# A nanobody against a microcompartment protein, side chain by side chain

A glutamate on one of the target's helices sat surrounded by nanobody side chains, with aromatic rings against it and an arginine pairing with its charge. The target was a bacterial microcompartment domain-containing protein from Clostridia, and the binder was a 116-residue nanobody. Every structure and effect on binding described here came from computation, with no experiment behind it.

Target sequence: MSYGAYGLVEVLGEANAVLVTDRMLKAADVEYVTQDTKCGGHALIFIGGSISAVTAAVESVKENPPCKVFQSAVISNPSQEMTDIVEMFRNR

Starting nanobody: EVQLVESGGGLVQPGRSLTLSCAASGFTVSTKILGWYRQAPGKQRELVAAIYSWVAVYADSVKGRFTISRDNAKNSIYLQMNSLRPEDTALYYCAAYDVDRRVFYWGQGTQVTVSS

Predicted structure:
């Protein structure tokens, strides 16, 4: 497995995606994995790292959100099947 | 309590179409990470298509031929398979990831066989 966990965060708009990504990268030792953004719409951001780092990063935007967070998740100990999904999003 | 039940598999000739359905119970599909996987005998299970929120992605081997979709009102997931080829022959599984419970849920699989 490449990472101990993935984190997912959904926000509205590119400016908010930049804010949330920056917050998460500063909060813990996580990597930006990929992002999907509709033009003028929601952005879904994926980060990766250790379980503790990803948890800290996602919590940093949930506890004191810089903008509305529509959805967030931590995927701990991802199976190969989950890793395949995230990598398919990255390489699309 | 959580169930995913696939249907729609069968034996079809090359070039034909099938629609696979996956009825979910015990959870709501609208906010889940959803996927279709397939496994041919003696091979590793492979991801075919996945959908989360508005984003759908596909394996290169099925891109342009298969479409994943979700019907929130019926709490169901679909895979439209067009222009079927013999190499699409496999047991197809629908799957959902529940972030709160941190588990994948799997259906029992539905067999698709593409041959003359």
């Amino acid at each position: 497995m490449s990472y101990g966990a993935y984190g997912l965060v959904e926000v509205l708009g590119e400016a908010n995606a930049v804010l949330v990504t920056d917050r998460m990268l500063k909060a813990a030792d996580v990597e930006y994995v990929t992002q999907d953004t509709k033009c003028g719409g929601h952005a879904l951001i994926f980060i990766g790292g250790s379980i503790s780092a990803v948890t800290a990063a996602v919590e940093s935007v949930k506890e004191n959100p810089p903008c509305k967070v529509f959805q967030s998740a931590v995927i701990s100990n991802p199976s190969q099947e989950m890793t395949d999904i995230v990598e398919m999003f990255r390489n699309r | 309590e959580v169930q995913l039940v696939e249907s729609g598999g069968g034996l079809v000739q090359p070039g034909r179409s099938l629609t696979l359905s996956c009825a979910a119970s015990g959870f709501t599909v609208s906010t889940k990470i959803l996927g279709w996987y397939r496994q041919a005998p003696g091979k590793q299970r492979e991801l075919v298509a996945a959908i989360y929120s508005w984003v759908a992605v596909y394996a290169d081997s099925v891109k342009g031929r298969f479409t994943i979709s979700r019907d929130n009102a019926k709490n169901s997931i679909y895979l439209q398979m067009n222009s079927l080829r013999p190499e699409d022959t496999a047991l197809y599984y629908c799957a959902a990831y529940d972030v709160d419970r941190r588990v994948f849920y799997w259906g029992q699989g539905t067999q698709v066989t593409v041959s003359s």

Residues are numbered sequentially along each chain, without an antibody numbering scheme. In the starting model, the binder's framework met the target helix bearing that glutamate, Glu81, while its CDR2 and CDR3 loops reached both the helix and the neighbouring strands. In each round, a script changed the incumbent, the best design up to that point.

## CDR2 between the strands and the helix

Round 1 combined S53K and V55M. The binder's Ser53 had only grazed the target's Glu10, while Val55 lay against target residues Asp36 and Phe89. With both changes made, the binder was predicted to grip far more tightly, and this variant became the incumbent.

Lys53 formed a salt bridge with Glu10 and a hydrogen bond to the target's Gln71, and Met55 extended to the target's Phe46. Charge pairing and a longer hydrophobic side chain could both have helped, though their shares could not be separated.

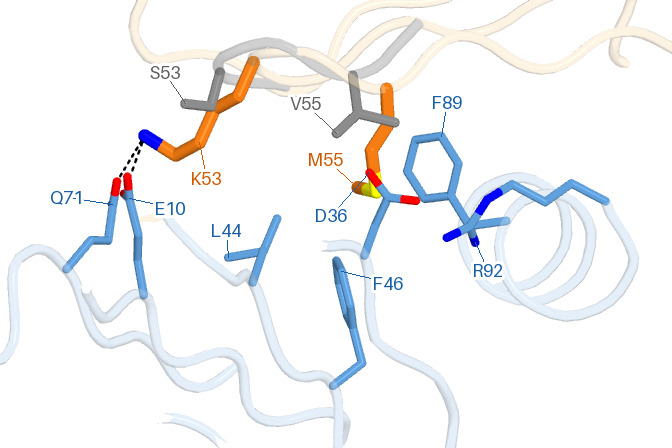
S53K and V55M, with old side chains in gray, new ones in orange, and target residues including Glu10, Phe46 and Gln71 in blue. These views use one predicted model apiece and draw its polar contacts as dashes; the text follows the consensus of the predictions, so the two can differ.

Round 2 tried V57N, where the binder's valine rested on the target's Met88, Phe89 and Arg92. The modelled interaction persisted essentially unaltered, and the incumbent stayed. Asn57 hydrogen-bonded to the backbone of Met88 but left Phe89, so a polar gain may have offset a hydrophobic loss.

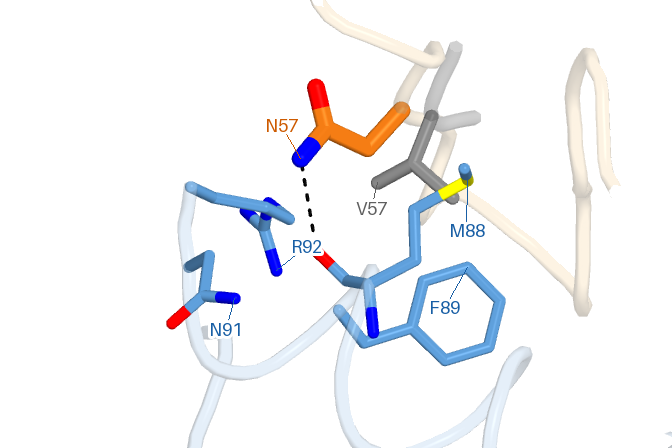
V57N beside the target's Met88, Phe89, Asn91 and Arg92.

Round 3 paired W54K with R102K in CDR3. The binder's Trp54 had hydrogen-bonded to the target's Asp36 and covered its Lys38, His42, Ala43 and Leu44. Arg102 only skimmed target residues Val74 and Ser76. Modelling suggested that the binder lost much of its affinity.

Lys54 made just glancing contact with the target's Lys38 and Cys39, whereas Lys102 behaved much like the arginine. Losing the broad indole ring was a plausible cause, though this round did not isolate it.

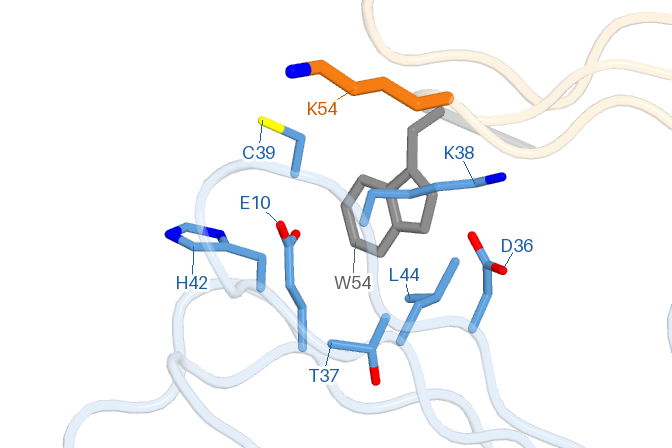
W54K among target residues including Asp36, Lys38, His42 and Leu44.

## Aromatic side chains in CDR3 and CDR2

Round 4 made Y97R, replacing a binder tyrosine that leaned on the target's Ile75 and Met82. The predicted effect was a large decrease in binding. The variant could not be placed reliably on the target, so its contacts were unknown, but a charged group would probably be a poor match for those nonpolar neighbours.

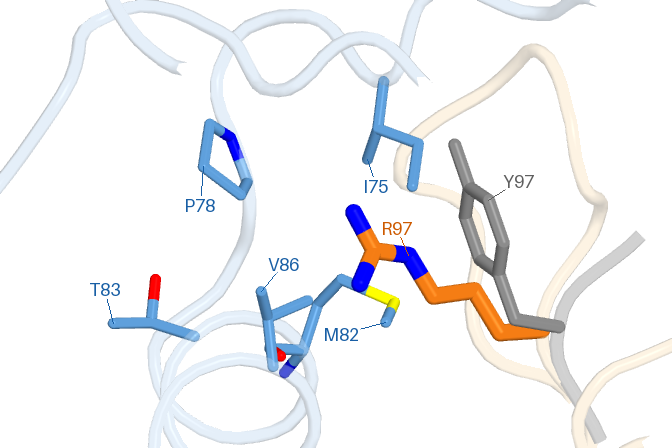
Y97R, laid onto the earlier design's pose, near the target's Ile75, Pro78 and Met82.

Round 5 introduced Y52A. The binder's Tyr52 had touched the target's Leu44, Phe46 and Phe89 and hydrogen-bonded to its Gln71. According to the model, the change likely diminished binding a great deal.

Ala52 reached only the target's Asp36 and Phe89. The adjoining binder residues made new backbone hydrogen bonds to Asp36, while Trp54 lost the target's Leu44. The ring apparently both covered a hydrophobic patch and helped position the loop.

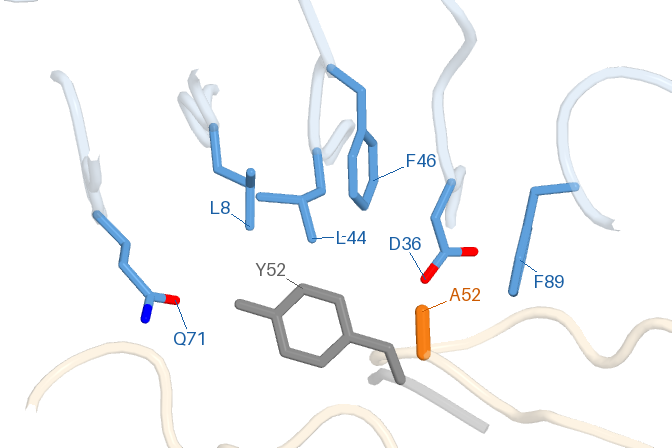
Y52A with target residues including Leu44, Phe46, Gln71 and Phe89.

Round 6 brought Y58R and Y97I together. The binder's Tyr58 had merely brushed the target's Met88, while Tyr97 spanned target residues Ile75 and Met82. With this pair, the complex was expected to be far less stable.

Arg58 remained peripheral, and Ile97 kept Met82 but missed Ile75. The binder's Tyr37 also lost its hydrogen bond to the target backbone at Glu81. Isoleucine may have lacked the ring's reach, although a cost from Arg58 could not be excluded.

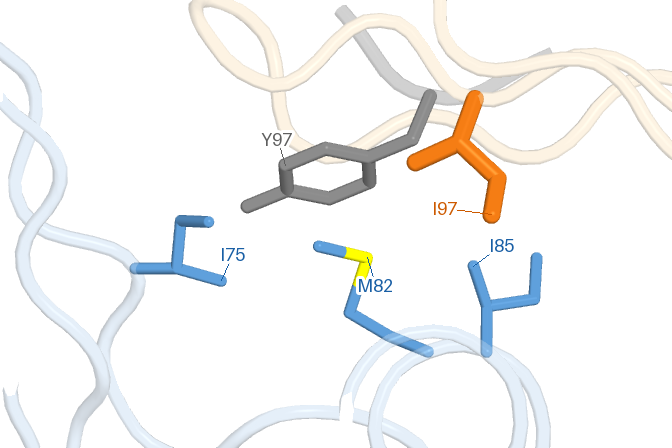
Y97I beside the target's Ile75, Met82 and Ile85.

Round 7 tested F104H, at a binder phenylalanine seated against the target's Glu81 and Met82. The predicted grip was far looser than the incumbent's. His104 left both residues and hydrogen-bonded to the target's Ser79 instead. A polar contact with that loop seemed a poor substitute for a nonpolar ring on the helix.

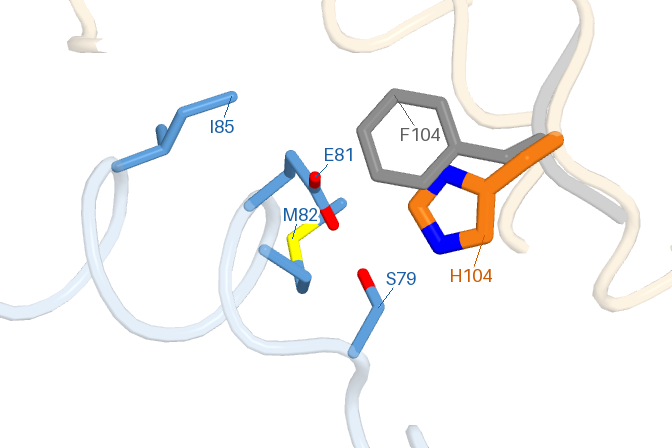
F104H with the target's Ser79, Glu81, Met82 and Ile85.

## The flanks of CDR2 along the helix

Round 8 combined K53G and V57Y. The binder's Lys53 had engaged the target's Glu10 and Gln71, and Val57 sat on target residues Met88, Phe89 and Arg92. Once the pair was introduced, the computed interaction weakened sharply.

Gly53 could form no salt bridge, Tyr57 added a hydrogen bond to the target's Asp36, and the binder shifted its pose. Lost charge, a floppier loop and extra bulk were all possible contributors.

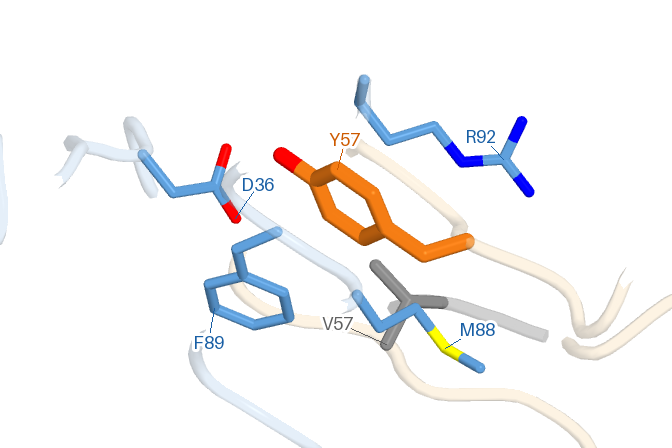
V57Y near the target's Asp36, Met88, Phe89 and Arg92.

Round 9 made A50L and Y58V. The binder's Ala50 had nestled against the target's Ile85, and Tyr58 hardly reached the target's Met88. Modelling pointed to a large loss of affinity. No dependable pose emerged, so contacts could not explain the result. Leucine may have crowded the helix, or removing the tyrosine may have unsettled the loop.

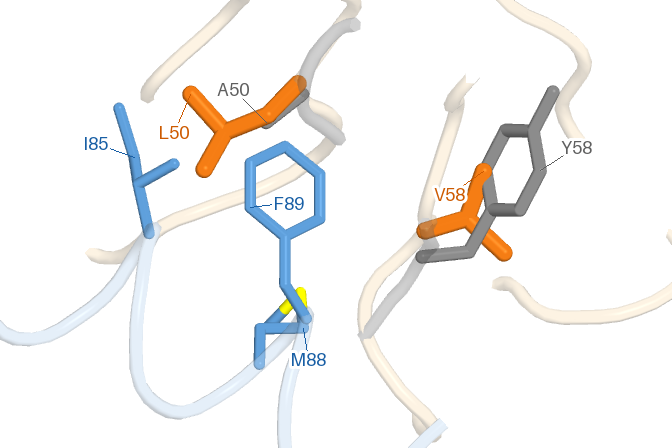
A50L and Y58V, laid onto the earlier design's pose, with the target's Ile85, Met88 and Phe89.

Round 10 tried V57A, again at the binder valine facing the target's Met88, Phe89 and Arg92. Predicted binding increased, and the new incumbent carried V57A alongside S53K and V55M.

Ala57 kept the same partners, and elsewhere the binder's Phe104 gained contact with the target's Ile85. The local contacts offered little explanation, but a smaller side chain may have let the binder settle more comfortably against the helix.

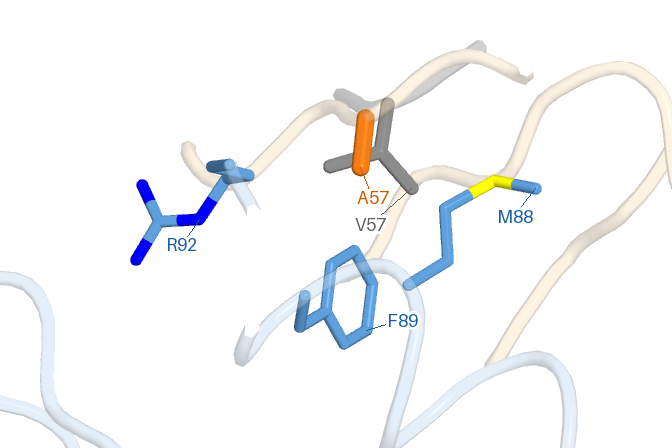
V57A facing the target's Met88, Phe89 and Arg92.

## From the tip of CDR2 to its base

Round 11 exchanged one aromatic residue for another with W54Y. The binder's Trp54 had spread across the target's Glu10, Asp36, Lys38, His42, Ala43 and Leu44. The model indicated that binding likely declined.

Of those partners, Tyr54 retained only Lys38. As with the earlier lysine, the contacts suggested that this stretch of sheet called for the full breadth of tryptophan's fused rings.

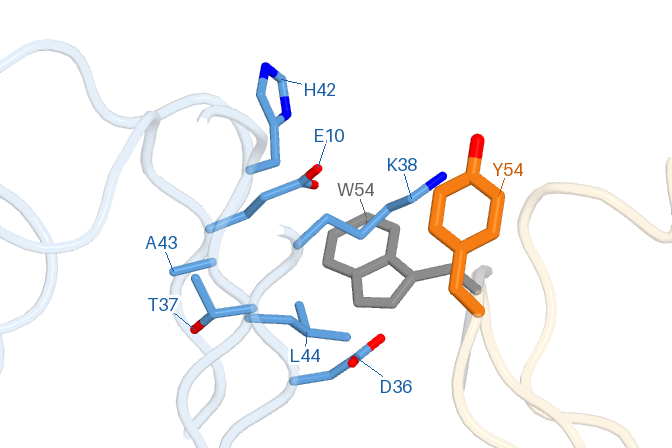
W54Y among target residues including Glu10, Asp36, Lys38, His42 and Leu44.

Round 12 introduced A57M, where the binder's alanine touched the target's Met88, Phe89 and Arg92. With methionine in place, the complex was predicted to be less stable.

Met57 found no additional partners, while the binder's Met55 lost the target's Leu44 and Phe104 lost the target's Ile85. That fitted the idea that bulk at position 57 disturbed packing elsewhere.

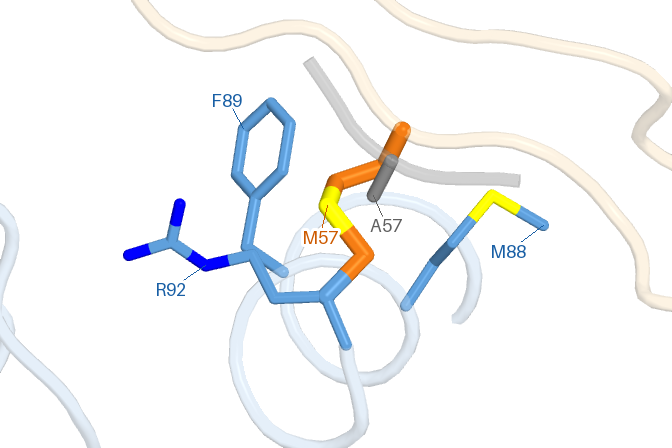
A57M beside the target's Met88, Phe89 and Arg92.

## CDR3 across strand and helix

Round 13 made V99L, at a binder valine that contacted the target's Ala73. The binder was predicted to hold on more tightly, and V99L was carried forward in a new incumbent.

Leu99 kept Ala73 and also reached the target's Leu8 and Ile75, while the binder's Arg102 gained a hydrogen bond to the target's Ser76. Binder residues Tyr52 and Lys53 gave up their hydrogen bonds to the target's Gln71. Filling the hydrophobic patch probably outweighed that loss.

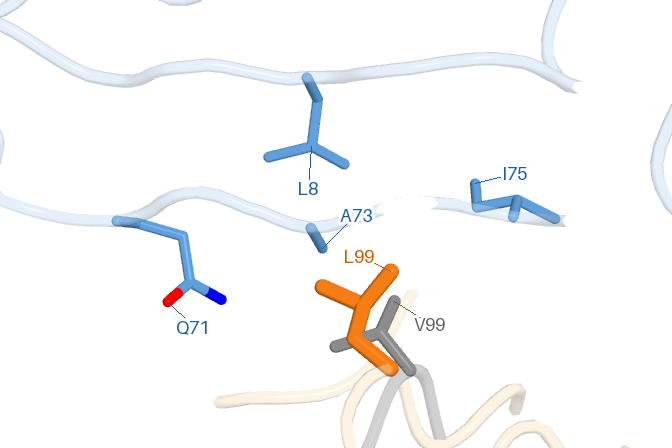
V99L with the target's Leu8, Gln71, Ala73 and Ile75.

Round 14 paired Y97N with R102L. The binder's Tyr97 had rested on the target's Ile75 and Met82, and Arg102 hydrogen-bonded to the target's Ser76. With both changes introduced, the modelled interaction weakened.

Asn97 touched only Met82, Leu102 scarcely met Ser76, and the salt bridge between the binder's Arg45 and the target's Glu81 disappeared. Either change could have mattered, though losing Ile75 echoed the isoleucine variant at position 97.

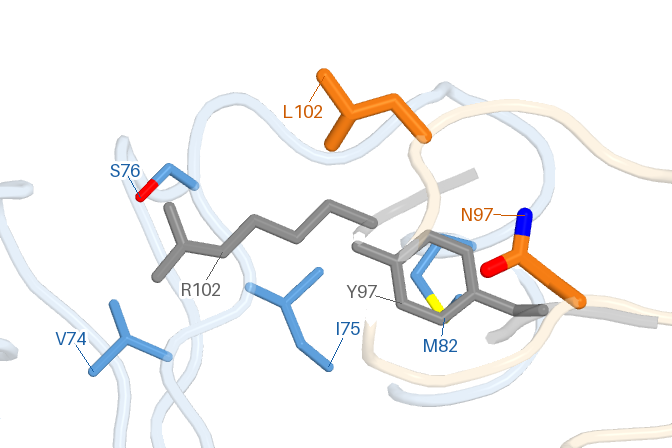
Y97N and R102L near the target's Val74, Ile75, Ser76 and Met82.

Round 15 tested F104G. The binder's phenylalanine had lain along the target's Glu81, Met82 and Ile85. Modelling suggested that the binder lost affinity.

Gly104 made no lasting contact, and binder residues Tyr97 and Leu99 both came away from the target's Ile75. Taken with the histidine result, this implied that a nonpolar ring here covered the helix and perhaps braced the rest of CDR3.

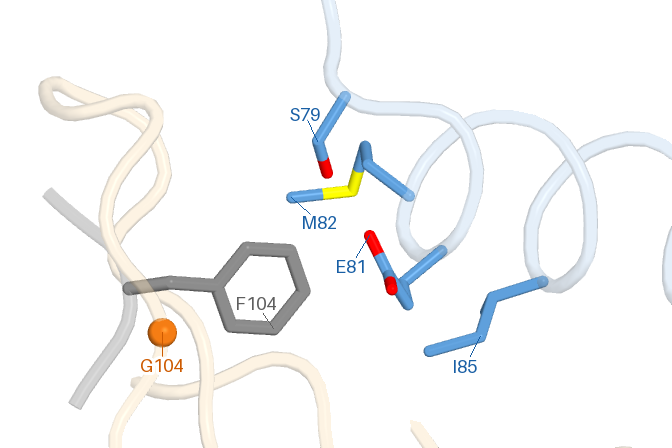
F104G beside the target's Ser79, Glu81, Met82 and Ile85.

Round 16 tried R102K alone, replacing the binder arginine that hydrogen-bonded to the target's Ser76. There was essentially no change in predicted binding, so the incumbent kept its arginine.

Lys102 hydrogen-bonded to the backbone of the target's Val74, apparently an even trade. This also pointed to W54K as the likelier source of the loss in round 3, although the surrounding design had since changed.

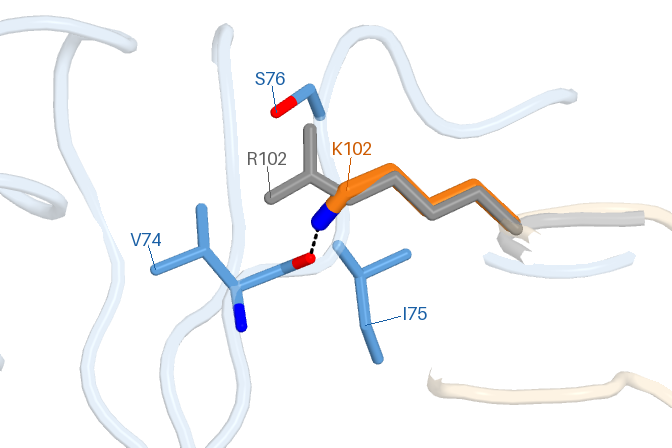
R102K with the target's Val74, Ile75 and Ser76.

## Acidic residues beside the hydrophobic face

Round 17 combined K53Y and M55A. The binder's Lys53 had paired with the target's Glu10, while Met55 touched target residues Asp36, Leu44, Phe46 and Phe89. Going by the model, the pair likely reduced binding by a wide margin.

Tyr53 lay against Leu44 with no salt bridge, and Ala55 retained only Asp36 and Phe89. The charge pair and the reach to Phe46 had arrived together in round 1 and now vanished together, probably explaining the drop but leaving their separate worth unknown.

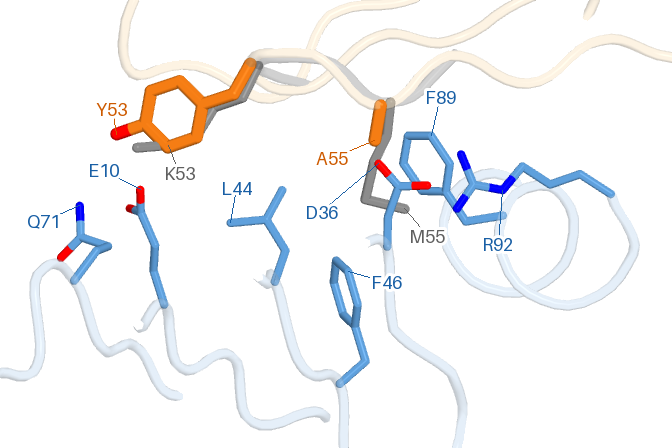
K53Y and M55A among target residues including Glu10, Asp36, Leu44, Phe46 and Phe89.

Round 18 made Y52E and F104Y. The binder's Tyr52 had contacted the target's Leu8, Leu44 and Phe89, and Phe104 lay on target residues Glu81, Met82 and Ile85. Given both changes, the computed complex was far less stable.

Glu52 placed a negative charge close to the target's Asp36. Tyr104 gained a hydrogen bond to the backbone of Met82 but lost Ile85. Repulsion between the acids was a reasonable suspect, though the added hydroxyl at position 104 may also have carried a cost.

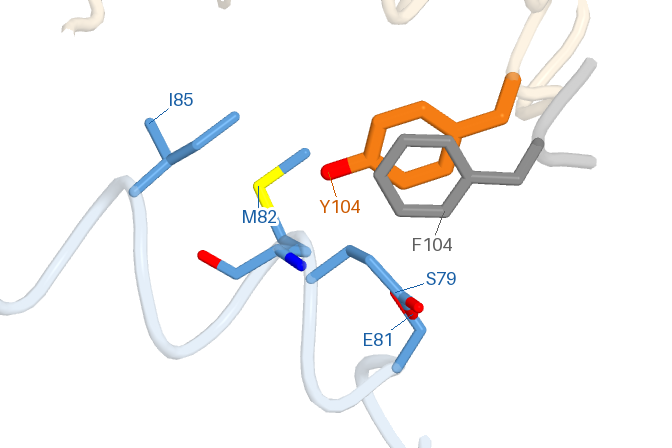
F104Y near the target's Ser79, Glu81, Met82 and Ile85.

## The interface as a whole

The best design overall was the incumbent from round 13, carrying S53K, V55M, V57A and V99L. Its predicted binding ranked far above that of the start, and its interface was modelled with confidence.

Final nanobody: EVQLVESGGGLVQPGRSLTLSCAASGFTVSTKILGWYRQAPGKQRELVAAIYKWMAAYADSVKGRFTISRDNAKNSIYLQMNSLRPEDTALYYCAAYDLDRRVFYWGQGTQVTVSS

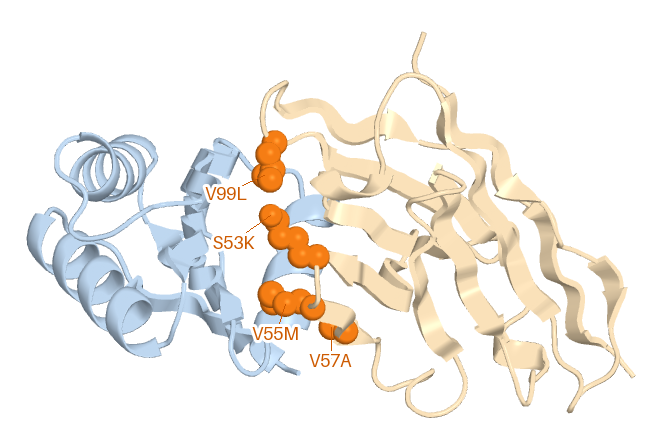
The whole final complex, with the target in pale blue, the binder in pale orange, and side chains that differ from the start as orange spheres.

The predictions favored a binder that covered the hydrophobic surface of the target's strands and helix with aromatic rings. Tyr52 and Trp54 did this in CDR2, around the target's Leu44, and Tyr97 and Phe104 did it in CDR3, around the target's Met82. Replacing any of them alone lowered predicted binding. The binder's framework residues Tyr37, Arg45 and Trp106 enclosed the target's Glu81, but they were never varied.

Around those rings, the models preferred leucine to valine at binder position 99, where it reached the target's Leu8 and Ile75, and a small alanine at position 57 against the helix. They also favored a positive Lys53 facing the target's Glu10 together with a long, nonpolar Met55 reaching the target's Phe46. Binder position 102 accepted either arginine or lysine.

The predictions argued against shrinking the key rings, swapping them for charged or more polar side chains, or adding bulk at position 57. More tentatively, because the evidence came from paired changes, they also disfavored a larger residue at binder position 50 and an acid beside the target's Asp36.